Target, a DUF5625 domain-containing protein from Thermaceae (possibly one domain of it): MRTLLILAVLLGGLYLYAENFGLAIGAPPFIPVYYWKYTGTATKQLRVSGIADSVKIMLSGGLSEGSVTIELRQGGQLVSTPKTYTGTFKDQLQYRVSPGLYDIVFRIERAKGSVRYDWVSTKFDPY

Starting antibody Fv: VH: EVQLVESGGGLVQPGGSLRLSCAASGFPPGYDNSHWVRQAPGKGLEWVASINMFTEKASYADSVKGRFTISADTSKNTAYLQMNSLRAEDTAVYYCARDYLNRENKELVSSYLFQYWGQGTLVTVSS VL: DIQMTQSPSSLSASVGDRVTITCRASQSISSSLAWYQQKPGKAPKLLIYSASSLQSGVPSRFSGSRSGTDFTLTISSLQPEDFATYYCQQYYSYPLTFGQGTKVEIK

Structure prediction before any mutation:
């Protein structure tokens, strides 16, 4: 009885926290990110060496609510056309870039669901 | 240990069909292209077709467009080459090839680089 | 389509010789060029990628360089196991294209 009551209080508390502040849990690219009413950003830094000429981003997932927008930035400046995903998706983005240090920004808006994503520098592949 | 195993070669009459398979083991799924490269007896290397193992988008050499179809079973990490309307000039050893991504530095050398090769399968088109 | 013009088509050399093979791209391919070694009855083996980067397990006597659209494979001191056919390959864009090959034979 005490164990069930403690568990119910913890689950209730977690629910109220997630409803008021949102929750994002995961470890991409290894584990998908799971979202519960989450709004926020995740930023992944990527160095593009002289061997590569593009940034490739692979993502798949499903959102029952909200959206994920992907932006590529360098020094705070947007260097790609942002792309927004809702519903169920599987897509590969690739942007030609000069060597340098880039930020891949995942902008999440009131999302419920999960997204698996990965990012690499590479030679451009139109497919 | 990375291995590529081709199968499906043999003797076929002009106008006939064959289906080649390339089974990969030891590769992580989802990042690279699967490629077919052929070599006619006593001749050089010729790229035939490629497929992205994630998006399943395909590219073909002009010499085989409309006659050959590359496909993938990404769950089995296997690529196929369906060869129709075979001609004498299609006689060659057919190699499959793959590249591999180094995930630790987030740098893919290239999706078009033939880092790993199978041992090849002979296709002979003769009356 | 990017044409790769490889020269010479064959050469004869002795053990210990310095061997140079060249490849010219018909347009800029940046450094997206690879070199392969192929022995009779075997699959090609990657030697050099990105014009000058040595693949793991390849002896240091192999080197690559680029000047504009001209690419060079150099074997600093030819060994008995280096008698083979060598191919360059551009991987800048589809269609992927190879040079015609250079057969290195014992003198």
């Amino acid at each position: 009885m005490r164990t069930l009551l403690i568990l119910a209080v913890l689950l209730g508390g977690l629910y109220l926290y997630a409803e008021n502040f949102g929750l994002a849990i995961g470890a991409p690219p290894f584990i998908p990110v799971y979202y519960w009413k989450y709004t926020g950003t995740a930023t992944k830094q990527l160095r593009v060496s002289g061997i590569a000429d593009s940034v490739k981003i692979m993502l798949s997932g499903g959102l029952s609510e909200g959206s994920v927008t992907i932006e590529l930035r360098q020094g705070g400046q947007l260097v790609s056309t942002p792309k927004t995903y809702t519903g169920t998706f599987k897509d590969q983005l690739q942007y030609r870039v000069s060597p340098g240090l880039y930020d891949i920004v995942f902008r999440i808006e009131r999302a419920k669901g999960s997204v698996r994503y990965d990012w690499v520098s590479t030679k451009f592949d139109p497919y | 240990e990375v291995q590529l195993v081709e199968s499906g070669g043999g003797l076929v009459q002009p106008g006939g069909s064959l289906r080649l398979s390339c089974a990969a083991s030891g590769f992580p799924p989802g990042y690279d292209n699967s490629h077919w490269v052929r070599q006619a007896p006593g001749k050089g290397l010729e790229w035939v077709a490629s497929i992205n193992m994630f998006t399943e988008k395909a590219s073909y050499a002009d010499s085989v467009k409309g006659r050959f179809t590359i496909s993938a079973d990404t769950s089995k990490n296997t690529a196929y080459l369906q060869m129709n309307s075979l001609r004498a000039e299609d006689t060659a050893v057919y190699y499959c090839a793959r590249d591999y991504l180094n995930r630790e530095n987030k740098e893919l050398v290239s999706s078009y680089l033939f880092q790993y090769w199978g041992q090849g399968t002979l296709v002979t088109v003769s009356s | 389509d990017i044409q790769m013009t490889q020269s010479p088509s064959s050469l004869s050399a002795s053990v210990g010789d310095r061997v140079t093979i060249t490849c010219r791209a018909s347009q800029s391919i940046s450094s997206s060029l690879a070199w392969y070694q192929q022995k009779p009855g075997k699959a090609p083996k990657l030697l050099i990628y990105s014009a000058s980067s040595l693949q793991s397990g390849v002896p240091s006597r192999f080197s690559g360089s680029r000047s504009g659209t001209d690419f060079t494979l150099t074997i600093s001191s030819l060994q008995p196991e280096d008698f083979a056919t060598y191919y360059c390959q551009q991987y800048y864009s589809y269609p992927l294209t190879f040079g015609q090959g250079t057969k290195v034979e014992i003198k």

The site is mostly strand, including target residues M58 to S60, K90 to Q92 and R116 to T122, bordered by loop residues such as S49, I51, D125 and Y127. Antibody residues carry H: or L: for the heavy or light chain, and target residues have no prefix. Numbering runs sequentially along each chain and follows no antibody scheme.

At the start, CDR-H1 touches M58 and D118, CDR-H2 lies against M58, K90 to Q92 and Y127, CDR-H3 runs alongside D118 to D125, and L:Y94 rests on Y127. Nothing here has been measured: every structure and every outcome is a prediction. Each candidate is compared with the parent sequence, the best design up to that point.

What does H:G30M do in CDR-H1? The modelled interface improves. Glycine has no side chain and makes no lasting contact, whereas methionine lies against M58, L59, R116, Y117 and D118. Its flexible, nonpolar chain probably covers strand surface that glycine leaves unused. The edit enters the parent sequence.

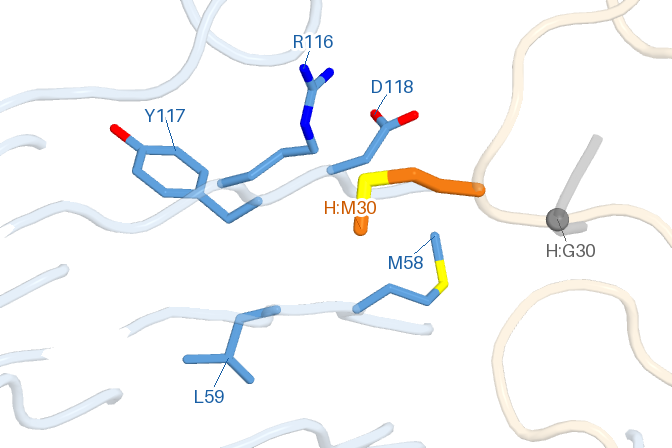
H:G30M with target M58, L59 and R116 to D118; close-ups show the old side chain in gray, the new one in orange and the target in blue. These views use one predicted model apiece and draw its polar contacts as dashes; some don't hold up in repeat predictions, and the text doesn't count them.

How does H:Y31R fare next door? It is predicted to be tolerated, with no real gain or loss. Tyrosine rests on M58, D118 and V120, while arginine finds no stable partner, even with acidic D118 nearby. Elsewhere, H:Y112 stops packing against D125 and H:P28 picks up the target's P29 and F30, so the changes may cancel. The parent sequence keeps tyrosine.

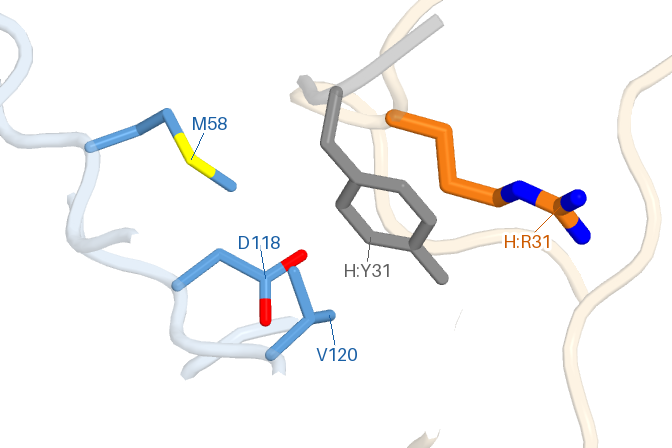
H:Y31R with target M58, D118 and V120.

What happens with H:L108F in CDR-H3? Predicted affinity falls. Leucine sits against V120 while its backbone hydrogen-bonds to S121 and T122. Phenylalanine keeps all of this and adds packing on T122, and H:S111 gains contact with D125. These contacts do not explain the decline, a reminder that touching more of the target need not help. Leucine stays.

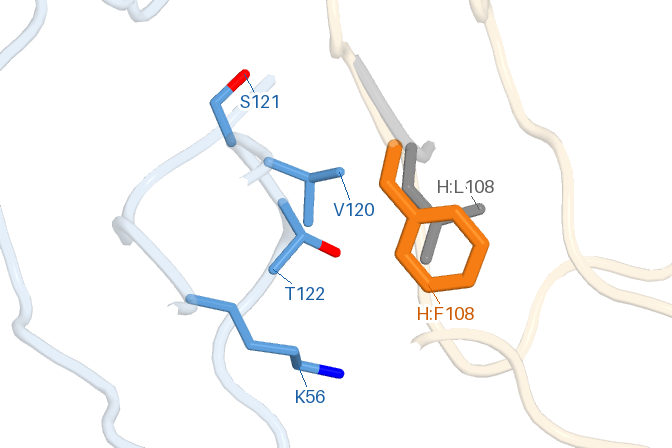
H:L108F with target K56, V120, S121 and T122.

What is the effect of H:K106T, in the same loop? It is computed to be unfavorable. Lysine forms a salt bridge with D118, lies against W119, hydrogen-bonds to the W119 backbone and pairs its own backbone with that of S121. Threonine is short and uncharged, so it presumably cannot replace the side-chain interactions. The candidate cannot be placed reliably on the target and is dropped.

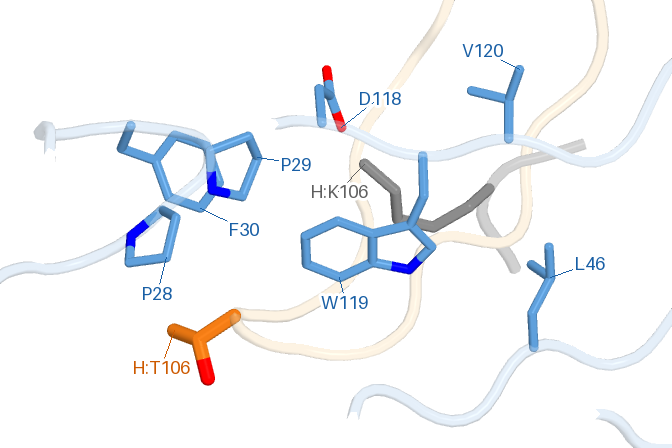
H:K106T overlaid on the parent's pose, with target residues including L46, D118, W119 and V120.

What comes of combining H:L108Y and H:Y112I? The pair is predicted to be severely damaging. In the parent sequence, H:L108 holds to the V120 to T122 stretch, and H:Y112 both packs against D125 and hydrogen-bonds to it. Isoleucine has no hydroxyl to offer that carboxylate, and tyrosine at H:108 may share whatever disadvantage phenylalanine has there. The binding geometry is uncertain, and the loss cannot be assigned to either edit alone. Neither is kept.

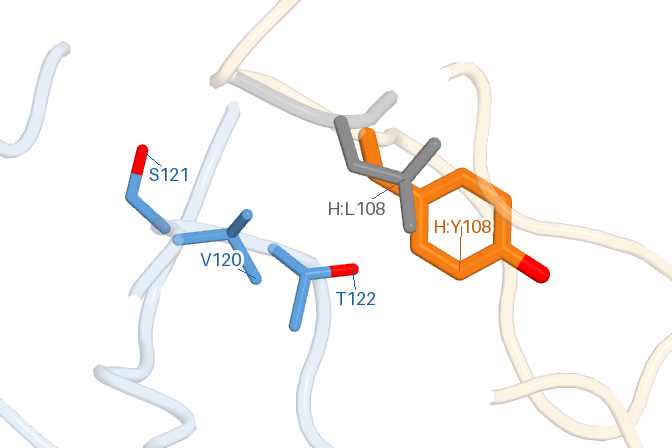
H:L108Y with target V120, S121 and T122.

How does H:K106I turn out? Predicted affinity falls sharply, and the model gives no dependable arrangement of the complex. Isoleucine could in principle pack on W119, but it cannot make lysine's salt bridge to D118 or its side-chain hydrogen bond. Like threonine, it is uncharged and branches close to the backbone. Both results suggest that the position needs length and positive charge, so lysine remains.

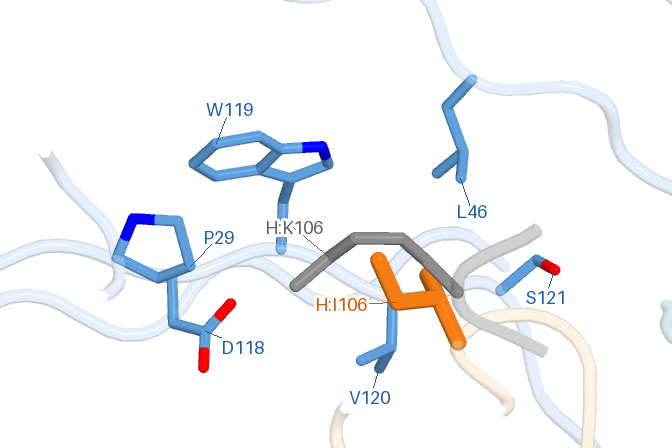
H:K106I with target residues including D118, W119, V120 and S121.

What does H:F54R bring to CDR-H2? The modelled interface deteriorates. Phenylalanine spreads across M58 to S60 and K90 to Q92, and its backbone hydrogen-bonds to K90. Arginine would put a charge against nonpolar M58 and near positive K90, which may be the difficulty, though its placement is too uncertain to tell. The edit is discarded.

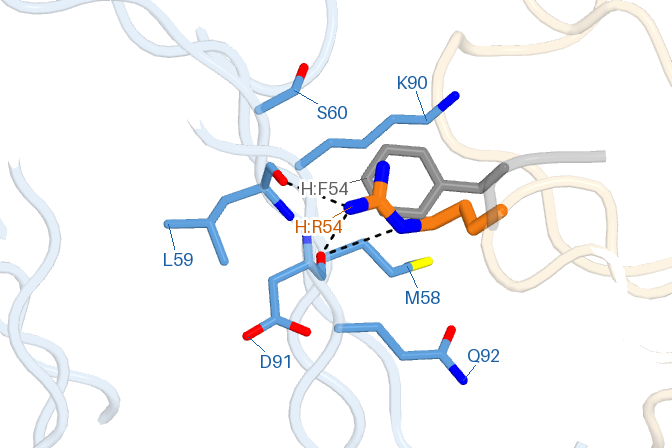
H:F54R with target M58 to S60 and K90 to Q92.

And H:E107D, back in CDR-H3? This edit is computed to be unfavorable. Glutamate hydrogen-bonds to S49 and leans on I51, both in a target loop. Aspartate has the same charge but is one methylene shorter, so it may fall short of these partners. No trustworthy structure is available to check that inference. Glutamate is retained.

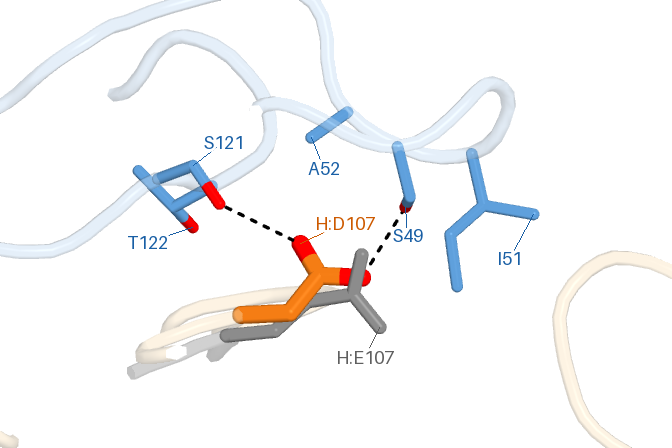
H:E107D with target S49, I51, A52, S121 and T122.

Where does H:F54E lead? It is predicted to be heavily damaging, and the candidate's position on the target is unresolved. Glutamate might seem a partner for K90, but it gives up the ring that covers M58 and its neighbors, and burying a carboxylate is costly. With either charge disfavored, the patch appears to prefer a nonpolar side chain. The parent sequence is unchanged.

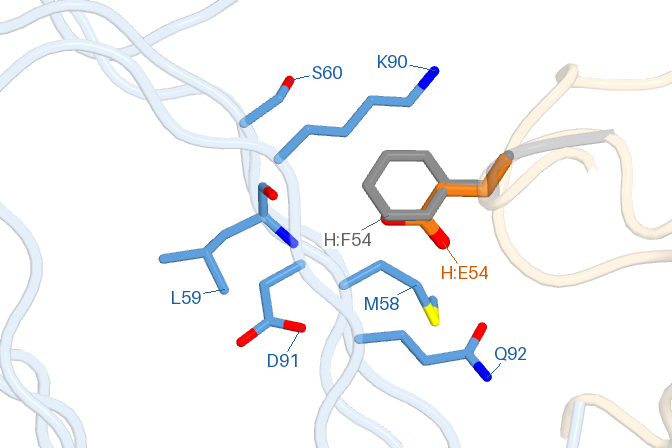
H:F54E overlaid on the parent's pose, with target M58 to S60 and K90 to Q92.

What follows from H:S110T in CDR-H3? Predicted affinity falls. Serine only grazes T122, and threonine makes no consistent contact with the target. So small a difference hardly accounts for the result, though the added methyl group might disturb the loop's shape. Serine stays.

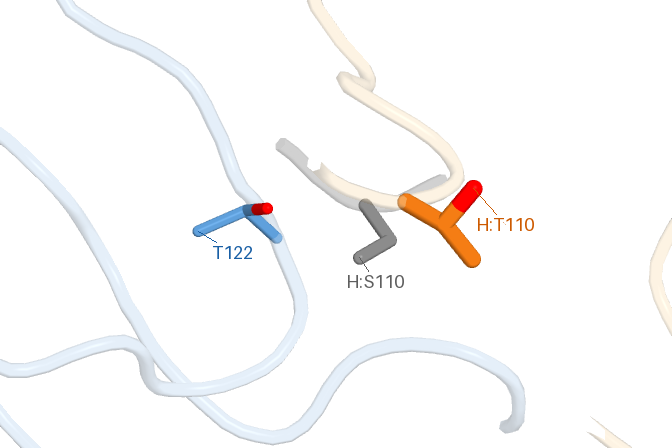
H:S110T with target T122.

How do H:Y31W and H:L108Q perform together? The pair is predicted to be advantageous. In CDR-H1, tyrosine touches M58, D118 and V120, while tryptophan in this candidate touches only D118. In CDR-H3, glutamine gives up leucine's contact with V120, keeps the backbone pairing with S121, and both packs against T122 and hydrogen-bonds to it. A flexible amide may suit the threonine hydroxyl better than a hydrocarbon or an aromatic ring does. Neither edit is tested alone, so the gain belongs to the pair, and both are carried forward.

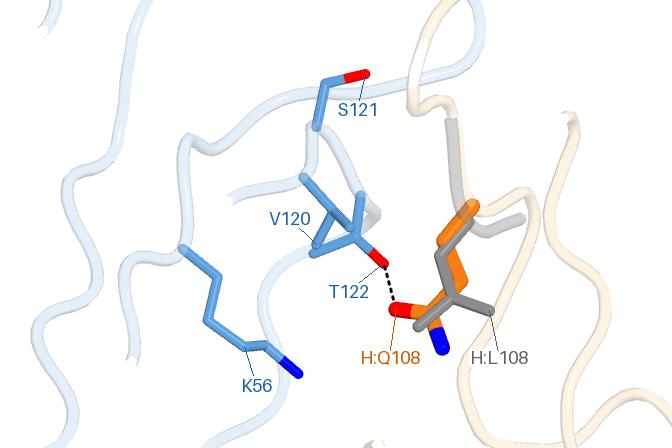
H:L108Q with target K56, V120, S121 and T122.

What does H:E107M change? The modelled interface deteriorates. Glutamate's hydrogen bond to S49 and its contact with I51 give way to methionine resting on A52, and H:Q108 loses its packing against T122. Aspartate has the charge without the length, and methionine the length without the charge, so this position probably needs a polar tip that reaches S49. The edit is not adopted.

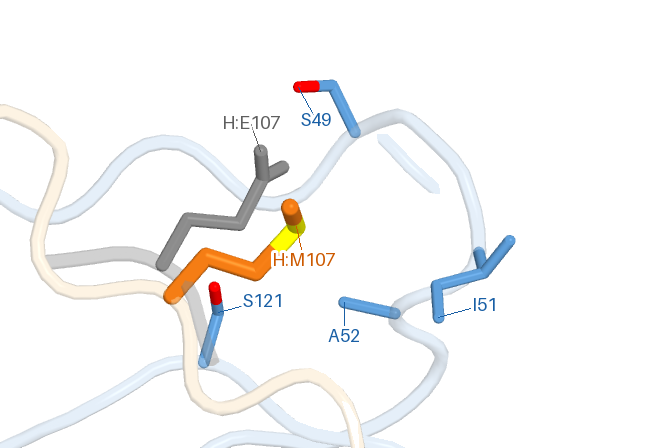
H:E107M with target S49, I51, A52 and S121.

What is the result of H:F54L? It is computed to be favorable. Leucine keeps phenylalanine's contacts with M58, K90 and Q92 and lets go of L59 and D91. Unlike arginine and glutamate, it preserves the nonpolar character of the position. A smaller side chain may settle more comfortably here, although the contacts alone do not show why it helps. Leucine joins the parent sequence.

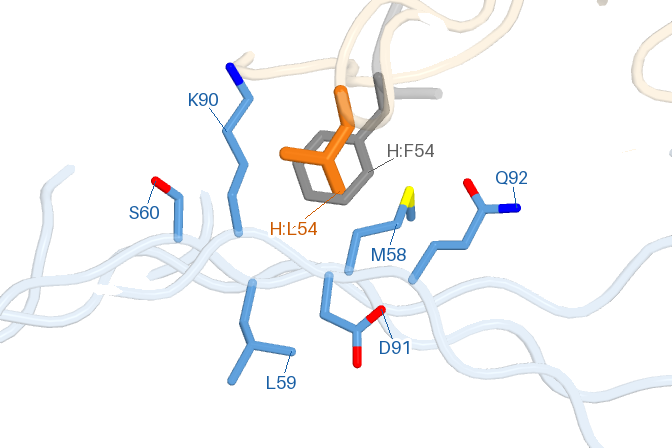
H:F54L with target M58 to S60 and K90 to Q92.

What does H:M30R do in CDR-H1? Predicted affinity rises. In the current parent sequence, methionine merely brushes D118, and arginine makes only glancing contact with R116 and D118, without a salt bridge.

The clearer changes lie elsewhere. The H:P29 backbone hydrogen-bonds to R116, H:V109 pairs backbones with K123, and H:S110 packs against K123. Meanwhile, H:D32 loses a salt bridge to K56, and the H:Q108 backbone loses its hydrogen bond to T122. The benefit may therefore be indirect, coming from how the loops settle. The edit is kept.

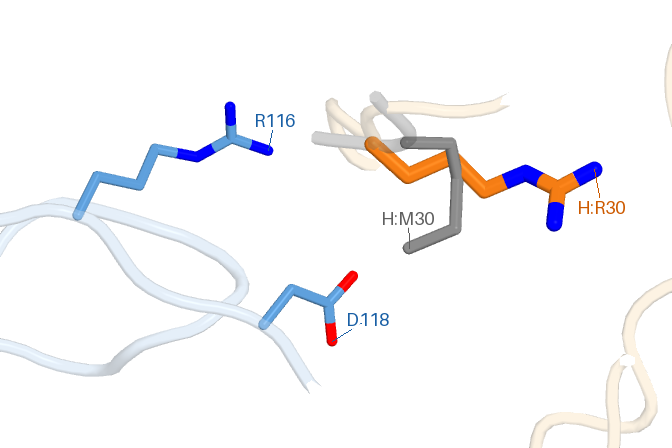
H:M30R with target R116 and D118.

Which design comes out best overall? It is the one carrying H:G30R (by way of methionine), H:Y31W, H:F54L and H:L108Q. Its predicted affinity is far above that of the starting antibody, and its interface is modelled with confidence.

Final sequence: VH: EVQLVESGGGLVQPGGSLRLSCAASGFPPRWDNSHWVRQAPGKGLEWVASINMLTEKASYADSVKGRFTISADTSKNTAYLQMNSLRAEDTAVYYCARDYLNRENKEQVSSYLFQYWGQGTLVTVSS VL: DIQMTQSPSSLSASVGDRVTITCRASQSISSSLAWYQQKPGKAPKLLIYSASSLQSGVPSRFSGSRSGTDFTLTISSLQPEDFATYYCQQYYSYPLTFGQGTKVEIK

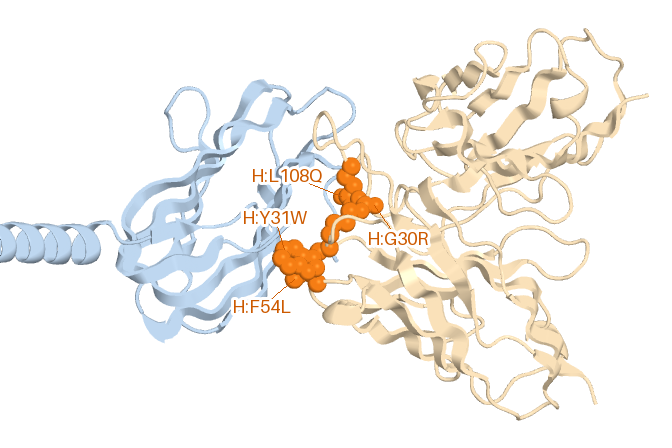
The final complex, with the target in pale blue, the binder in pale orange and the side chains that differ from the start as orange spheres.

What does this target want from a binder? The predictions favor a CDR-H3 that runs along the target strand, pairing backbones with S121 and K123. Its side chains include a long, positive H:K106 for D118 and W119, a full-length H:E107 for S49 and I51, and a small H:S110. In the final model, polar H:Q108 hydrogen-bonds to K56 and T122, and H:Y112 to D125.

Across the neighboring strands, the predictions favor nonpolar cover. H:L54 sits on M58 and K90, and H:W31, adopted together with H:Q108, spreads in the final model over M58 to S60 and R116 to D118. At H:30, long side chains fare better than glycine, even where direct contact is slight. The rim includes H:E56 in a salt bridge with K90, H:N52 hydrogen-bonded to Q92 and L:Y94 against Y127, though no candidate tests these.

The predictions argue against a charge at H:54, a short, uncharged side chain at H:106, a shorter or nonpolar one at H:107, and threonine at H:110. They also disfavor phenylalanine at H:108, and tyrosine there combined with isoleucine at H:112.